Scientist: The target is the alkyl sulfatase C-terminal domain-containing protein from Kocuria turfanensis: MLAQLTPDQLFDALAVRVDGPRCWHEHLVLELDLTDTGARYRLELRNGVLTHTVAAPGARADAVLHLPAAALPRIAGTVADPAALTAAGVVVDGDVGAVGRLLAALEAPDPGFAIVTP

The starting nanobody, numbered sequentially rather than by an antibody scheme, is: QVQLVESGGGLVQAGGSLRLSCAASGSNFRINAMGWYRQAPGKQRELVAVIYFGVYPKYADSVEGRSTISSDNAKNTVYLQLSSLKPEDTAVYYCNAVAQSLRTRSGPYEYWGQGTQVTVSS

Modelled complex:
């Protein structure tokens, strides 16, 4: 289903999924470089709202994701399978944690009992 | 190259708990995902839990509610806490990582540990 959407339609669908109250304080900018088409998009999460535009030359981003256009539906739909990340060829430059925080804003994260013991 | 070393496996009574650790070592790499798969005798390897980009966890239905994956990103180490263990959890548990090379600017590549045996007795 998601594989039939254009990038703009996928980003609009993602925007609907944002849980504004959970991420109201987040300000994240991701740039997506579609390596097979040459298109570049800027995704900004701010004030609980996700927006997108064509990326401006030289604009700042917290992270840049390099991926083929075909990989967008896998990332937009579900990030459940590490093999899908490998197959998609997604390369991340910059703050990888920003990518994780955007994903968390789209879906509730599991409760954090992250007890780190040596 | 990235090397993955698992620890924490062993024999445990049903209803018990176990904590698995996996440390990734190497130079000039960035981890996009780390997690755990398991393979019981005669079965296909299946996802148990993964943490994406050091922040976003995901769990298989079979361990949802009884497991917690966490990371120490400074040490490139992930931990899987399993509780309420059942005989069905008996398997070899493999650490998995998807990482990209910063030196050659290539990848991402998938890496596997050697596995650690978890045996749950009834």
């Amino acid at each position: 289903m998601l594989a039939q959407l254009t990038p703009d339609q996928l980003f609009d669908a993602l925007a609907v999924r944002v849980d504004g109250p959970r991420c109201w304080h987040e300000h994240l900018v991701l740039e997506l470089d579609l390596t097979d088409t040459g298109a570049r998009y800027r995704l900004e999460l701010r004030n609980g709202v996700l927006t997108h535009t064509v990326a401006a030359p030289g604009a700042r981003a917290d992270a840049v994701l390099h991926l083929p256009a075909a990989a967008l539906p896998r990332i937009a739909g579900t990030v459940a399978d590490p093999a899908a990340l490998t197959a998609a060829g997604v390369v991340v430059d910059g703050d990888v944690g920003a990518v994780g925080r955007l994903l968390a804003a789209l879906e509730a994260p599991d409760p954090g009992f992250a007890i780190v013991t040596p | 190259q990235v090397q993955l070393v698992e620890s924490g496996g062993g024999l445990v009574q049903a209803g018990g708990s176990l904590r698995l650790s996996c440390a990734a070592s190497g130079s000039n790499f960035r981890i996009n995902a780390m997690g755990w798969y398991r393979q019981a005798p005669g079965k296909q390897r299946e996802l148990v839990a993964v943490i994406y980009f050091g922040v976003y966890p995901k769990y298989a239905d079979s361990v949802e509610g009884r497991s917690t994956i966490s990371s120490d990103n400074a040490k490139n180490t992930v931990y899987l806490q399993l509780s309420s263990l059942k005989p069905e959890d008996t398997a070899v548990y493999y650490c998995n990582a998807v990482a990209q090379s910063l030196r050659t600017r290539s990848g991402p590549y998938e890496y596997w540990g050697q596995g650690t045996q978890v045996t749950v007795s009834s």

All structures and binding effects here are model predictions, so experiments might disagree.

In the binder, Tyr56 in CDR2 contacts target Leu103 and hydrogen-bonds to Glu107, while Gly107 in CDR3 grazes target Gly89 and Val91. How does p.Tyr56Arg/p.Gly107Pro look for binding?

Colleague: Poor; predicted binding deteriorates, and no reliable pose emerges. Arginine could pair with glutamate but may miss the ring's packing, and proline may constrain CDR3. The starting design remains the template, the best so far.

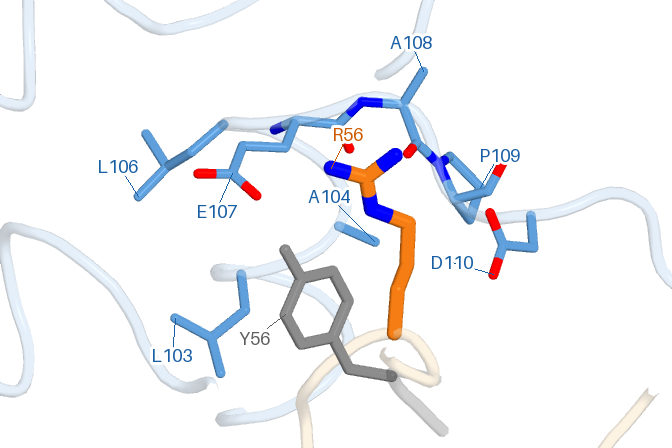
p.Tyr56Arg overlaid on the template's pose near target Leu103 and Glu107, with the old side chain gray, the new orange and target residues blue. Throughout, dashed lines are the polar contacts of just the one model drawn; only those that persist from model to model count as bonds in the text.

Scientist: Neither Ile31 in CDR1 nor Gly54 in CDR2 steadily touches the target. Characterise the binding outcome of p.Ile31Phe/p.Gly54Glu.

Colleague: Greatly improved predicted binding, making this the template. Glu54 packs against target Val96, despite the like-charged Asp95 nearby, while Phe31 makes no steady contact. The pose shifts: binder Phe53 gains target Leu85, and binder Tyr56 replaces framework Tyr37 and CDR2's Val50 on target Pro82. That repacking may explain the gain.

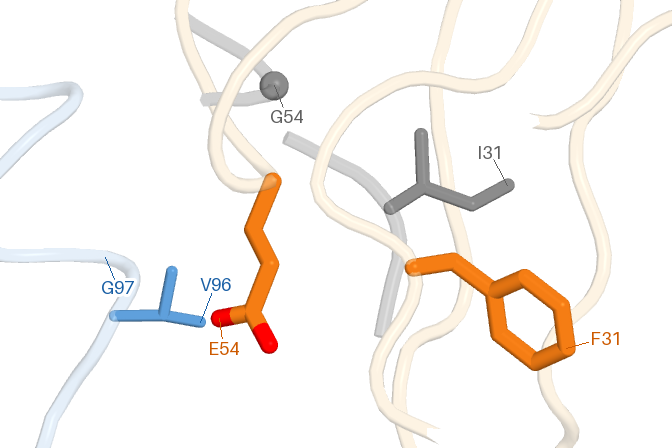
p.Ile31Phe/p.Gly54Glu with target Val96 and Gly97.

Scientist: Arg30 in CDR1 hydrogen-bonds to the target's Val92 backbone and, like Glu54, leans on Val96. Does p.Arg30Tyr/p.Glu54Arg improve affinity?

Colleague: No, predicted affinity drops sharply, with no dependable pose. Arg54 ought to suit target Asp95, so losing arginine's backbone bond at 30 may outweigh any benefit.

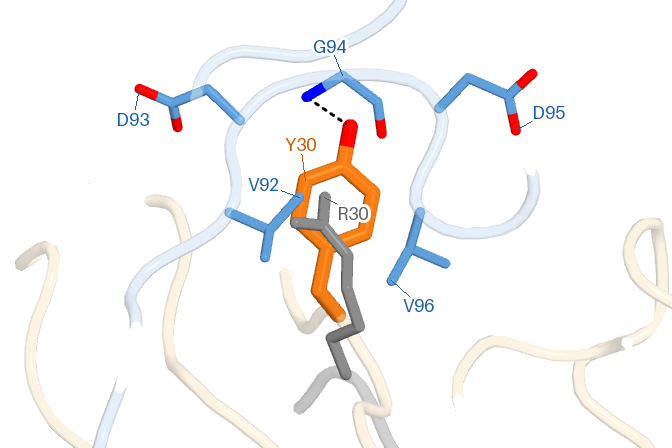
p.Arg30Tyr beside target Val92 through Val96.

Scientist: Tyr56 now covers target Pro82, Leu103 and Ala104, and Lys58 in CDR2 also touches Pro82. Indicate whether p.Tyr56His/p.Lys58His raises, lowers or preserves binding.

Colleague: It lowers predicted binding. In a shifted pose, His56 hydrogen-bonds to target Glu107, and His58 has no steady partner. The polar bond apparently cannot replace the lost nonpolar packing.

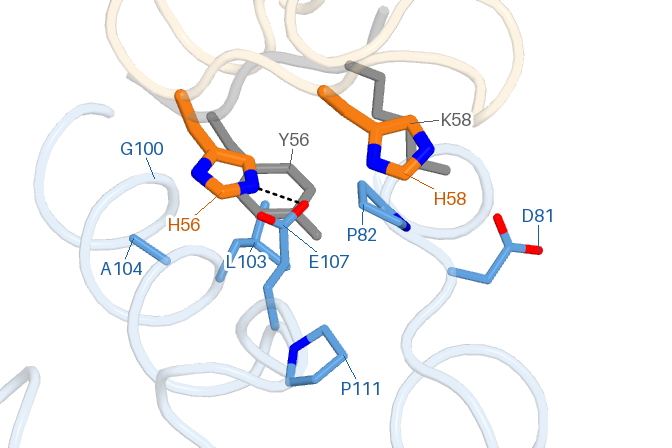
p.Tyr56His/p.Lys58His with target Pro82, Leu103, Ala104 and Glu107.

Scientist: Is p.Glu54Gly/p.Tyr56Ser, changing residues that rest on target Val96 and Leu103 respectively, predicted to bind more strongly?

Colleague: No, it appears to bind far more weakly, and its placement is uncertain. Both replacements are small, probably leaving those hydrophobic residues uncovered.

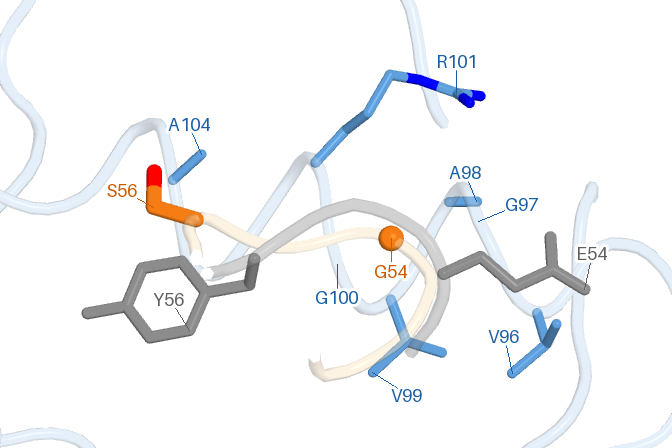
p.Glu54Gly/p.Tyr56Ser overlaid on the template's pose near target Val96, Gly100 and Ala104.

Scientist: Tyr52 in CDR2 lies against target Pro82, Ala83 and Thr86, and Glu54 against Val96. How does p.Tyr52Gln/p.Glu54Tyr look?

Colleague: Very poor; predicted binding collapses, without a settled pose. Glutamine may be too polar for that patch, or tyrosine too bulky at 54.

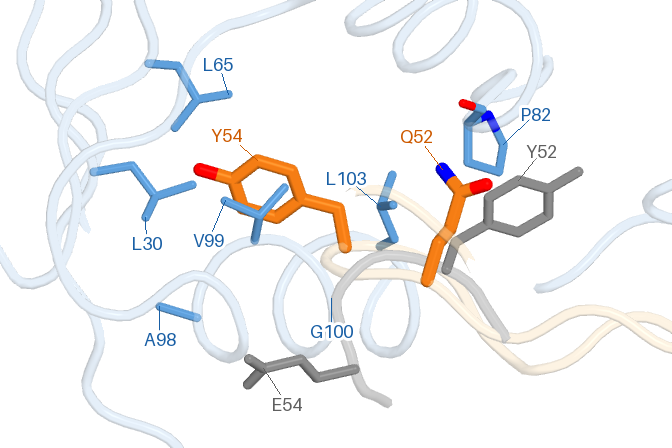
p.Tyr52Gln/p.Glu54Tyr overlaid on the template's pose near target Pro82, Val99 and Leu103.

Scientist: Asn32 in CDR1 hydrogen-bonds to the target's Val90 backbone, and Tyr52 sits on Pro82. Characterise p.Asn32Gln/p.Tyr52Arg.

Colleague: Severely impaired predicted binding, with no trustworthy pose. The longer glutamine may misplace its amide, while arginine brings charge to a largely nonpolar patch.

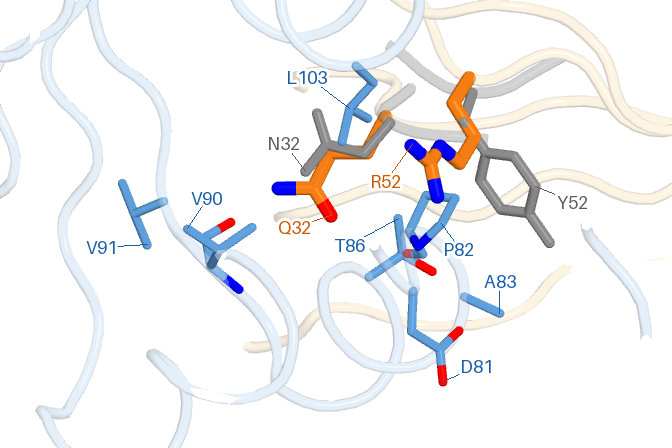
p.Asn32Gln/p.Tyr52Arg overlaid on the template's pose near target Pro82, Thr86 and Val90.

Scientist: Pro108 in CDR3 touches target Gly89, and Tyr56 spans Pro82, Leu103 and Ala104. Does p.Tyr56Ser/p.Pro108Val improve affinity?

Colleague: No, computed affinity falls steeply and the pose is unresolved. Both variants with Ser56 fare badly, suggesting the ring matters, though losing proline could also loosen CDR3.

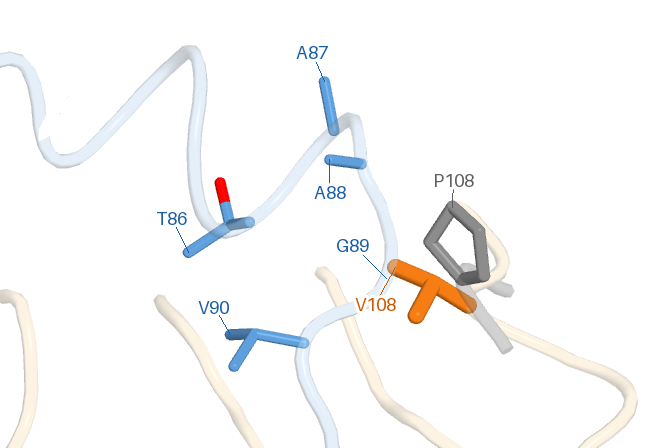
p.Pro108Val overlaid on the template's pose near target Gly89 and Val90.

Scientist: Phe53 in CDR2 nestles among target residues including Leu85, Val96, Val99 and Leu103, while Pro108 meets Gly89. Does p.Phe53Arg/p.Pro108Asn raise, lower or preserve binding?

Colleague: It lowers modelled binding greatly, leaving no credible pose. Burying a charge in that hydrophobic pocket is probably costly, although Asn108 may contribute.

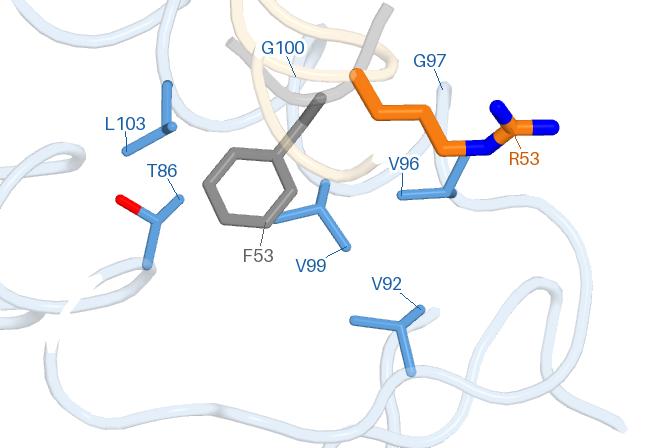
p.Phe53Arg overlaid on the template's pose among target Val96, Val99 and Leu103.

Scientist: Arg30 holds the target's Val92 backbone, and Tyr52 covers Pro82. Is p.Arg30Leu/p.Tyr52Arg predicted to bind more strongly?

Colleague: No, it appears much weaker and cannot be reliably placed. Leucine's side chain cannot hydrogen-bond, and Arg52 again plausibly mismatches its nonpolar surroundings.

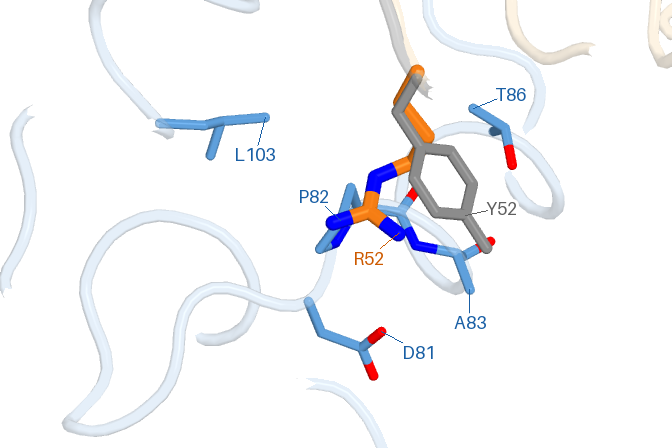
p.Tyr52Arg overlaid on the template's pose near target Pro82, Ala83 and Thr86.

Scientist: How does p.Arg30Tyr/p.Lys58Arg look, given Arg30's bond to target Val92 and Lys58's contact with Pro82?

Colleague: Very poor; predicted binding deteriorates heavily, with an uncertain pose. The swap at 58 keeps the charge, so suspicion falls mainly on losing Arg30.

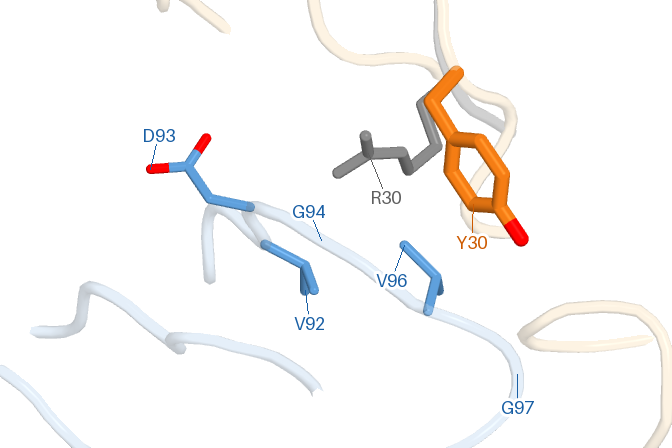
p.Arg30Tyr with target Val92, Gly94 and Val96.

Scientist: Ala33 in CDR1 just brushes target Thr86, as Gly107 does target Gly89. Characterise p.Ala33His/p.Gly107Ser.

Colleague: Improved predicted binding, so this becomes the template. His33 reaches far enough to hydrogen-bond to target Thr86, which may help, while Ser107 stays peripheral. Binder Tyr56 gains target Gly100, though Asn32 loses its backbone bond.

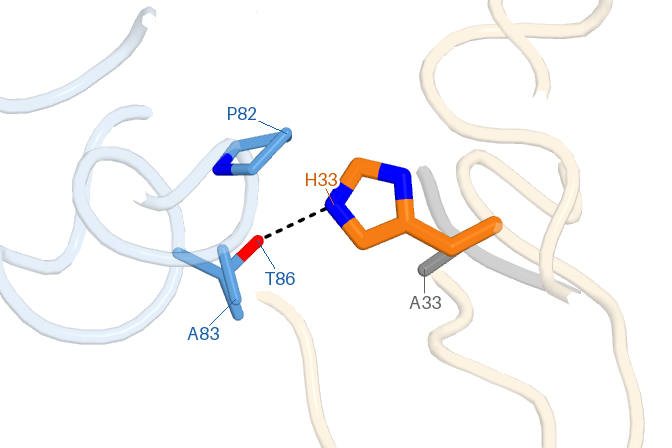
p.Ala33His with target Pro82, Ala83 and Thr86.

Scientist: Phe31 has no steady partner, and Ser107 only skims target Gly89 and Val91. Does p.Phe31Ile/p.Ser107Gly improve affinity?

Colleague: No, predicted affinity drops. Contacts at both positions are unchanged and don't explain it. Phe31 might support the loop's shape, but it is not tested alone.

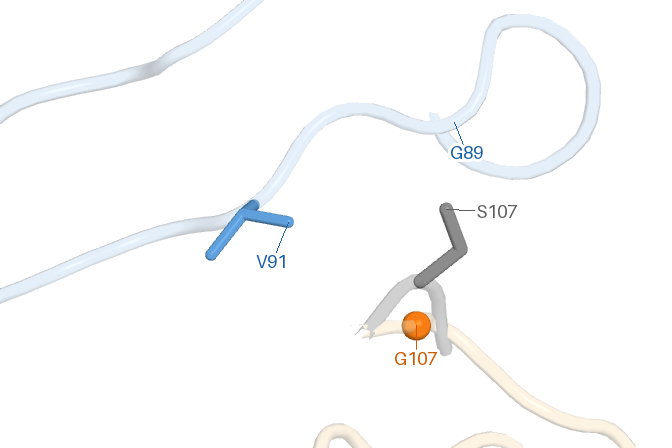
p.Ser107Gly beside target Gly89 and Val91.

Scientist: Tyr52 now packs only against target Pro82, and Ser107 still skims Gly89 and Val91. Does p.Tyr52Met/p.Ser107Gly raise, lower or preserve binding?

Colleague: It raises predicted binding, giving a new template. Met52 touches target Ala80, Pro82 and Leu85, suggesting a flexible nonpolar chain fits better there; Gly107 only grazes Val91. Binder Phe53 gains target Val92, and Tyr56 leaves Pro82 and bonds to target Glu107. His33 loses its bond to Thr86.

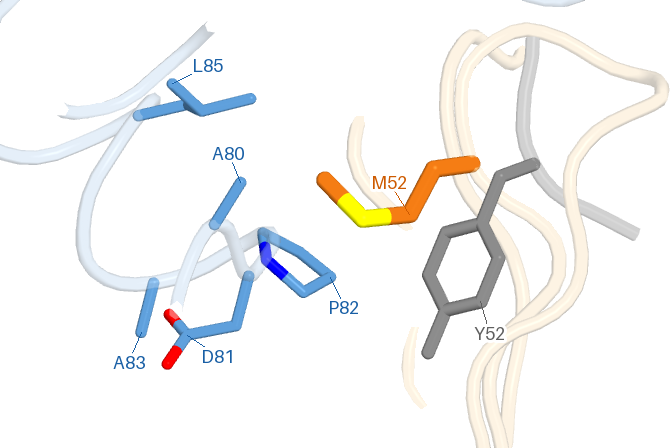
p.Tyr52Met with target Ala80, Pro82 and Leu85.

Scientist: Asn32 now rests on target Val96, and Met52 on Ala80, Pro82 and Leu85. Is p.Asn32Phe/p.Met52Tyr predicted to bind more strongly?

Colleague: No, it appears far weaker. Phe32 meets target Thr86 and Val92, while Tyr52 keeps only Pro82. The pose shifts, costing Phe53 its contact with target Val92 and Tyr56 its bond to Glu107, perhaps because the added rings crowd the interface.

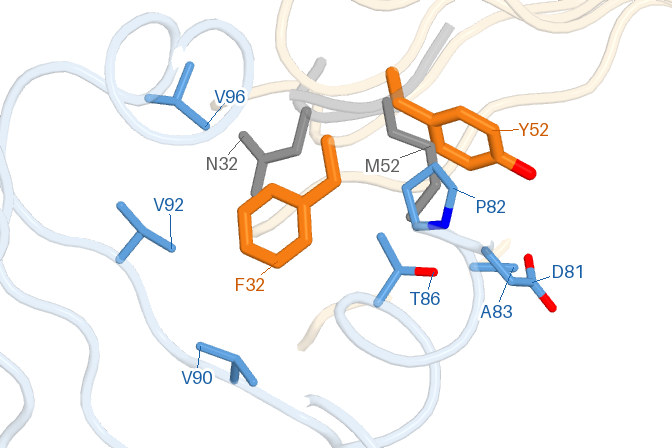
p.Asn32Phe/p.Met52Tyr with target Pro82, Thr86, Val92 and Val96.

Scientist: Arg30 now bonds to the backbones of target Val92 and Gly94, and Phe53 fills the pocket by Leu85. How does p.Arg30Leu/p.Phe53Tyr look?

Colleague: Very poor; predicted binding deteriorates sharply. Leu30 touches target Val96 but loses both bonds, and Tyr53 loses target Leu85, its hydroxyl perhaps unwelcome in the pocket. A new salt bridge from binder Lys58 to target Glu107 doesn't compensate.

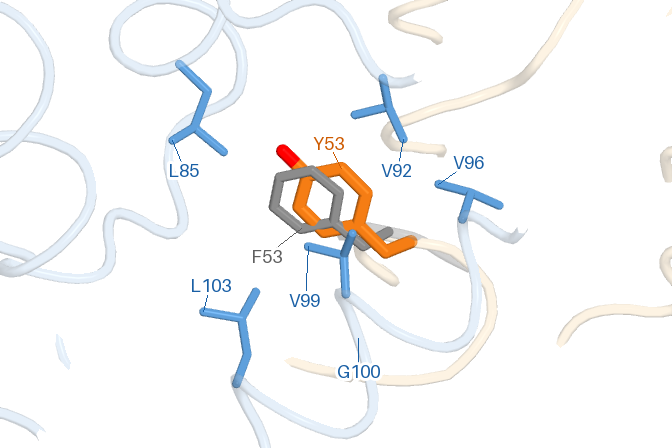
p.Phe53Tyr among target Leu85, Val92, Val96, Val99 and Leu103.

Scientist: Tyr56 lies along target Gly100, Leu103 and Ala104 and bonds to Glu107; Val98 in CDR3 grazes target Thr86. Characterise p.Tyr56Lys/p.Val98Leu.

Colleague: Greatly impaired predicted binding, with no convincing pose. Like arginine earlier, lysine offers a complementary charge but probably cannot reproduce the ring's packing. Leucine's share is unclear.

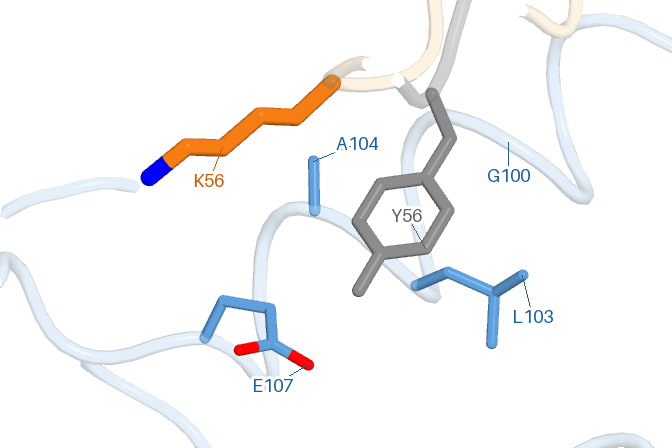
p.Tyr56Lys overlaid on the template's pose near target Gly100, Leu103, Ala104 and Glu107.

Scientist: Lys58 hydrogen-bonds to the target's Ala80 backbone, while Tyr56 contacts Leu103 and Glu107. Does p.Tyr56Thr/p.Lys58Phe improve affinity?

Colleague: No, predicted affinity plunges, and the pose is indeterminate. Threonine is probably too short to cover the target helix, and phenylalanine cannot make lysine's bond.

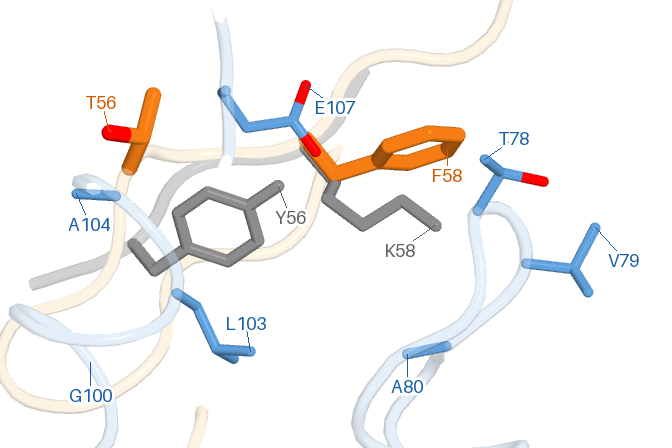
p.Tyr56Thr/p.Lys58Phe overlaid on the template's pose near target Ala80, Leu103 and Glu107.

Scientist: Which design comes out best?

Colleague: The one carrying p.Ile31Phe/p.Ala33His/p.Tyr52Met/p.Gly54Glu, predicted to bind far better than the start: QVQLVESGGGLVQAGGSLRLSCAASGSNFRFNHMGWYRQAPGKQRELVAVIMFEVYPKYADSVEGRSTISSDNAKNTVYLQLSSLKPEDTAVYYCNAVAQSLRTRSGPYEYWGQGTQVTVSS

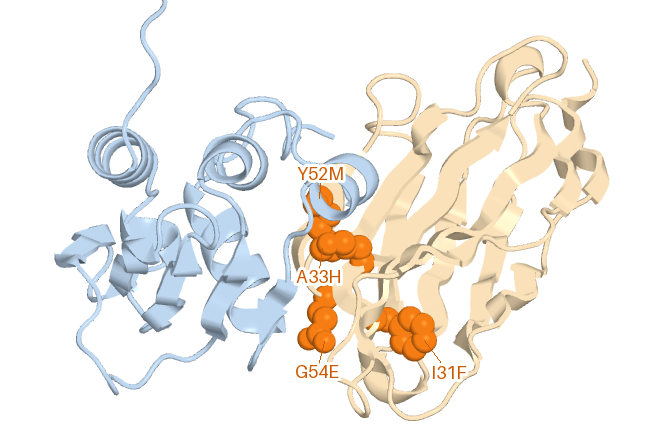
The final complex, with the target pale blue, the binder pale orange and side chains differing from the start as orange spheres.

Scientist: What does this target want from a binder?

Colleague: The predictions favor a hydrophobic CDR2 core: phenylalanine at 53 among target Leu85, Val92, Val96, Val99 and Leu103, flexible methionine at 52 against Ala80, Pro82 and Leu85, and tyrosine at 56, both packing on the helix and bonding to target Glu107.

Around it, they favor polar anchors: binder Arg30 and Gln100 on the target backbone around Val92, Lys58 on the Ala80 backbone, and Arg105 paired with target Asp93. Binder Phe31, His33 and Glu54 are worth keeping, though paired mutations leave individual contributions uncertain.

They disfavor replacing Arg30, putting small or charged residues at 56, and making 52 or 53 more polar, especially with arginine.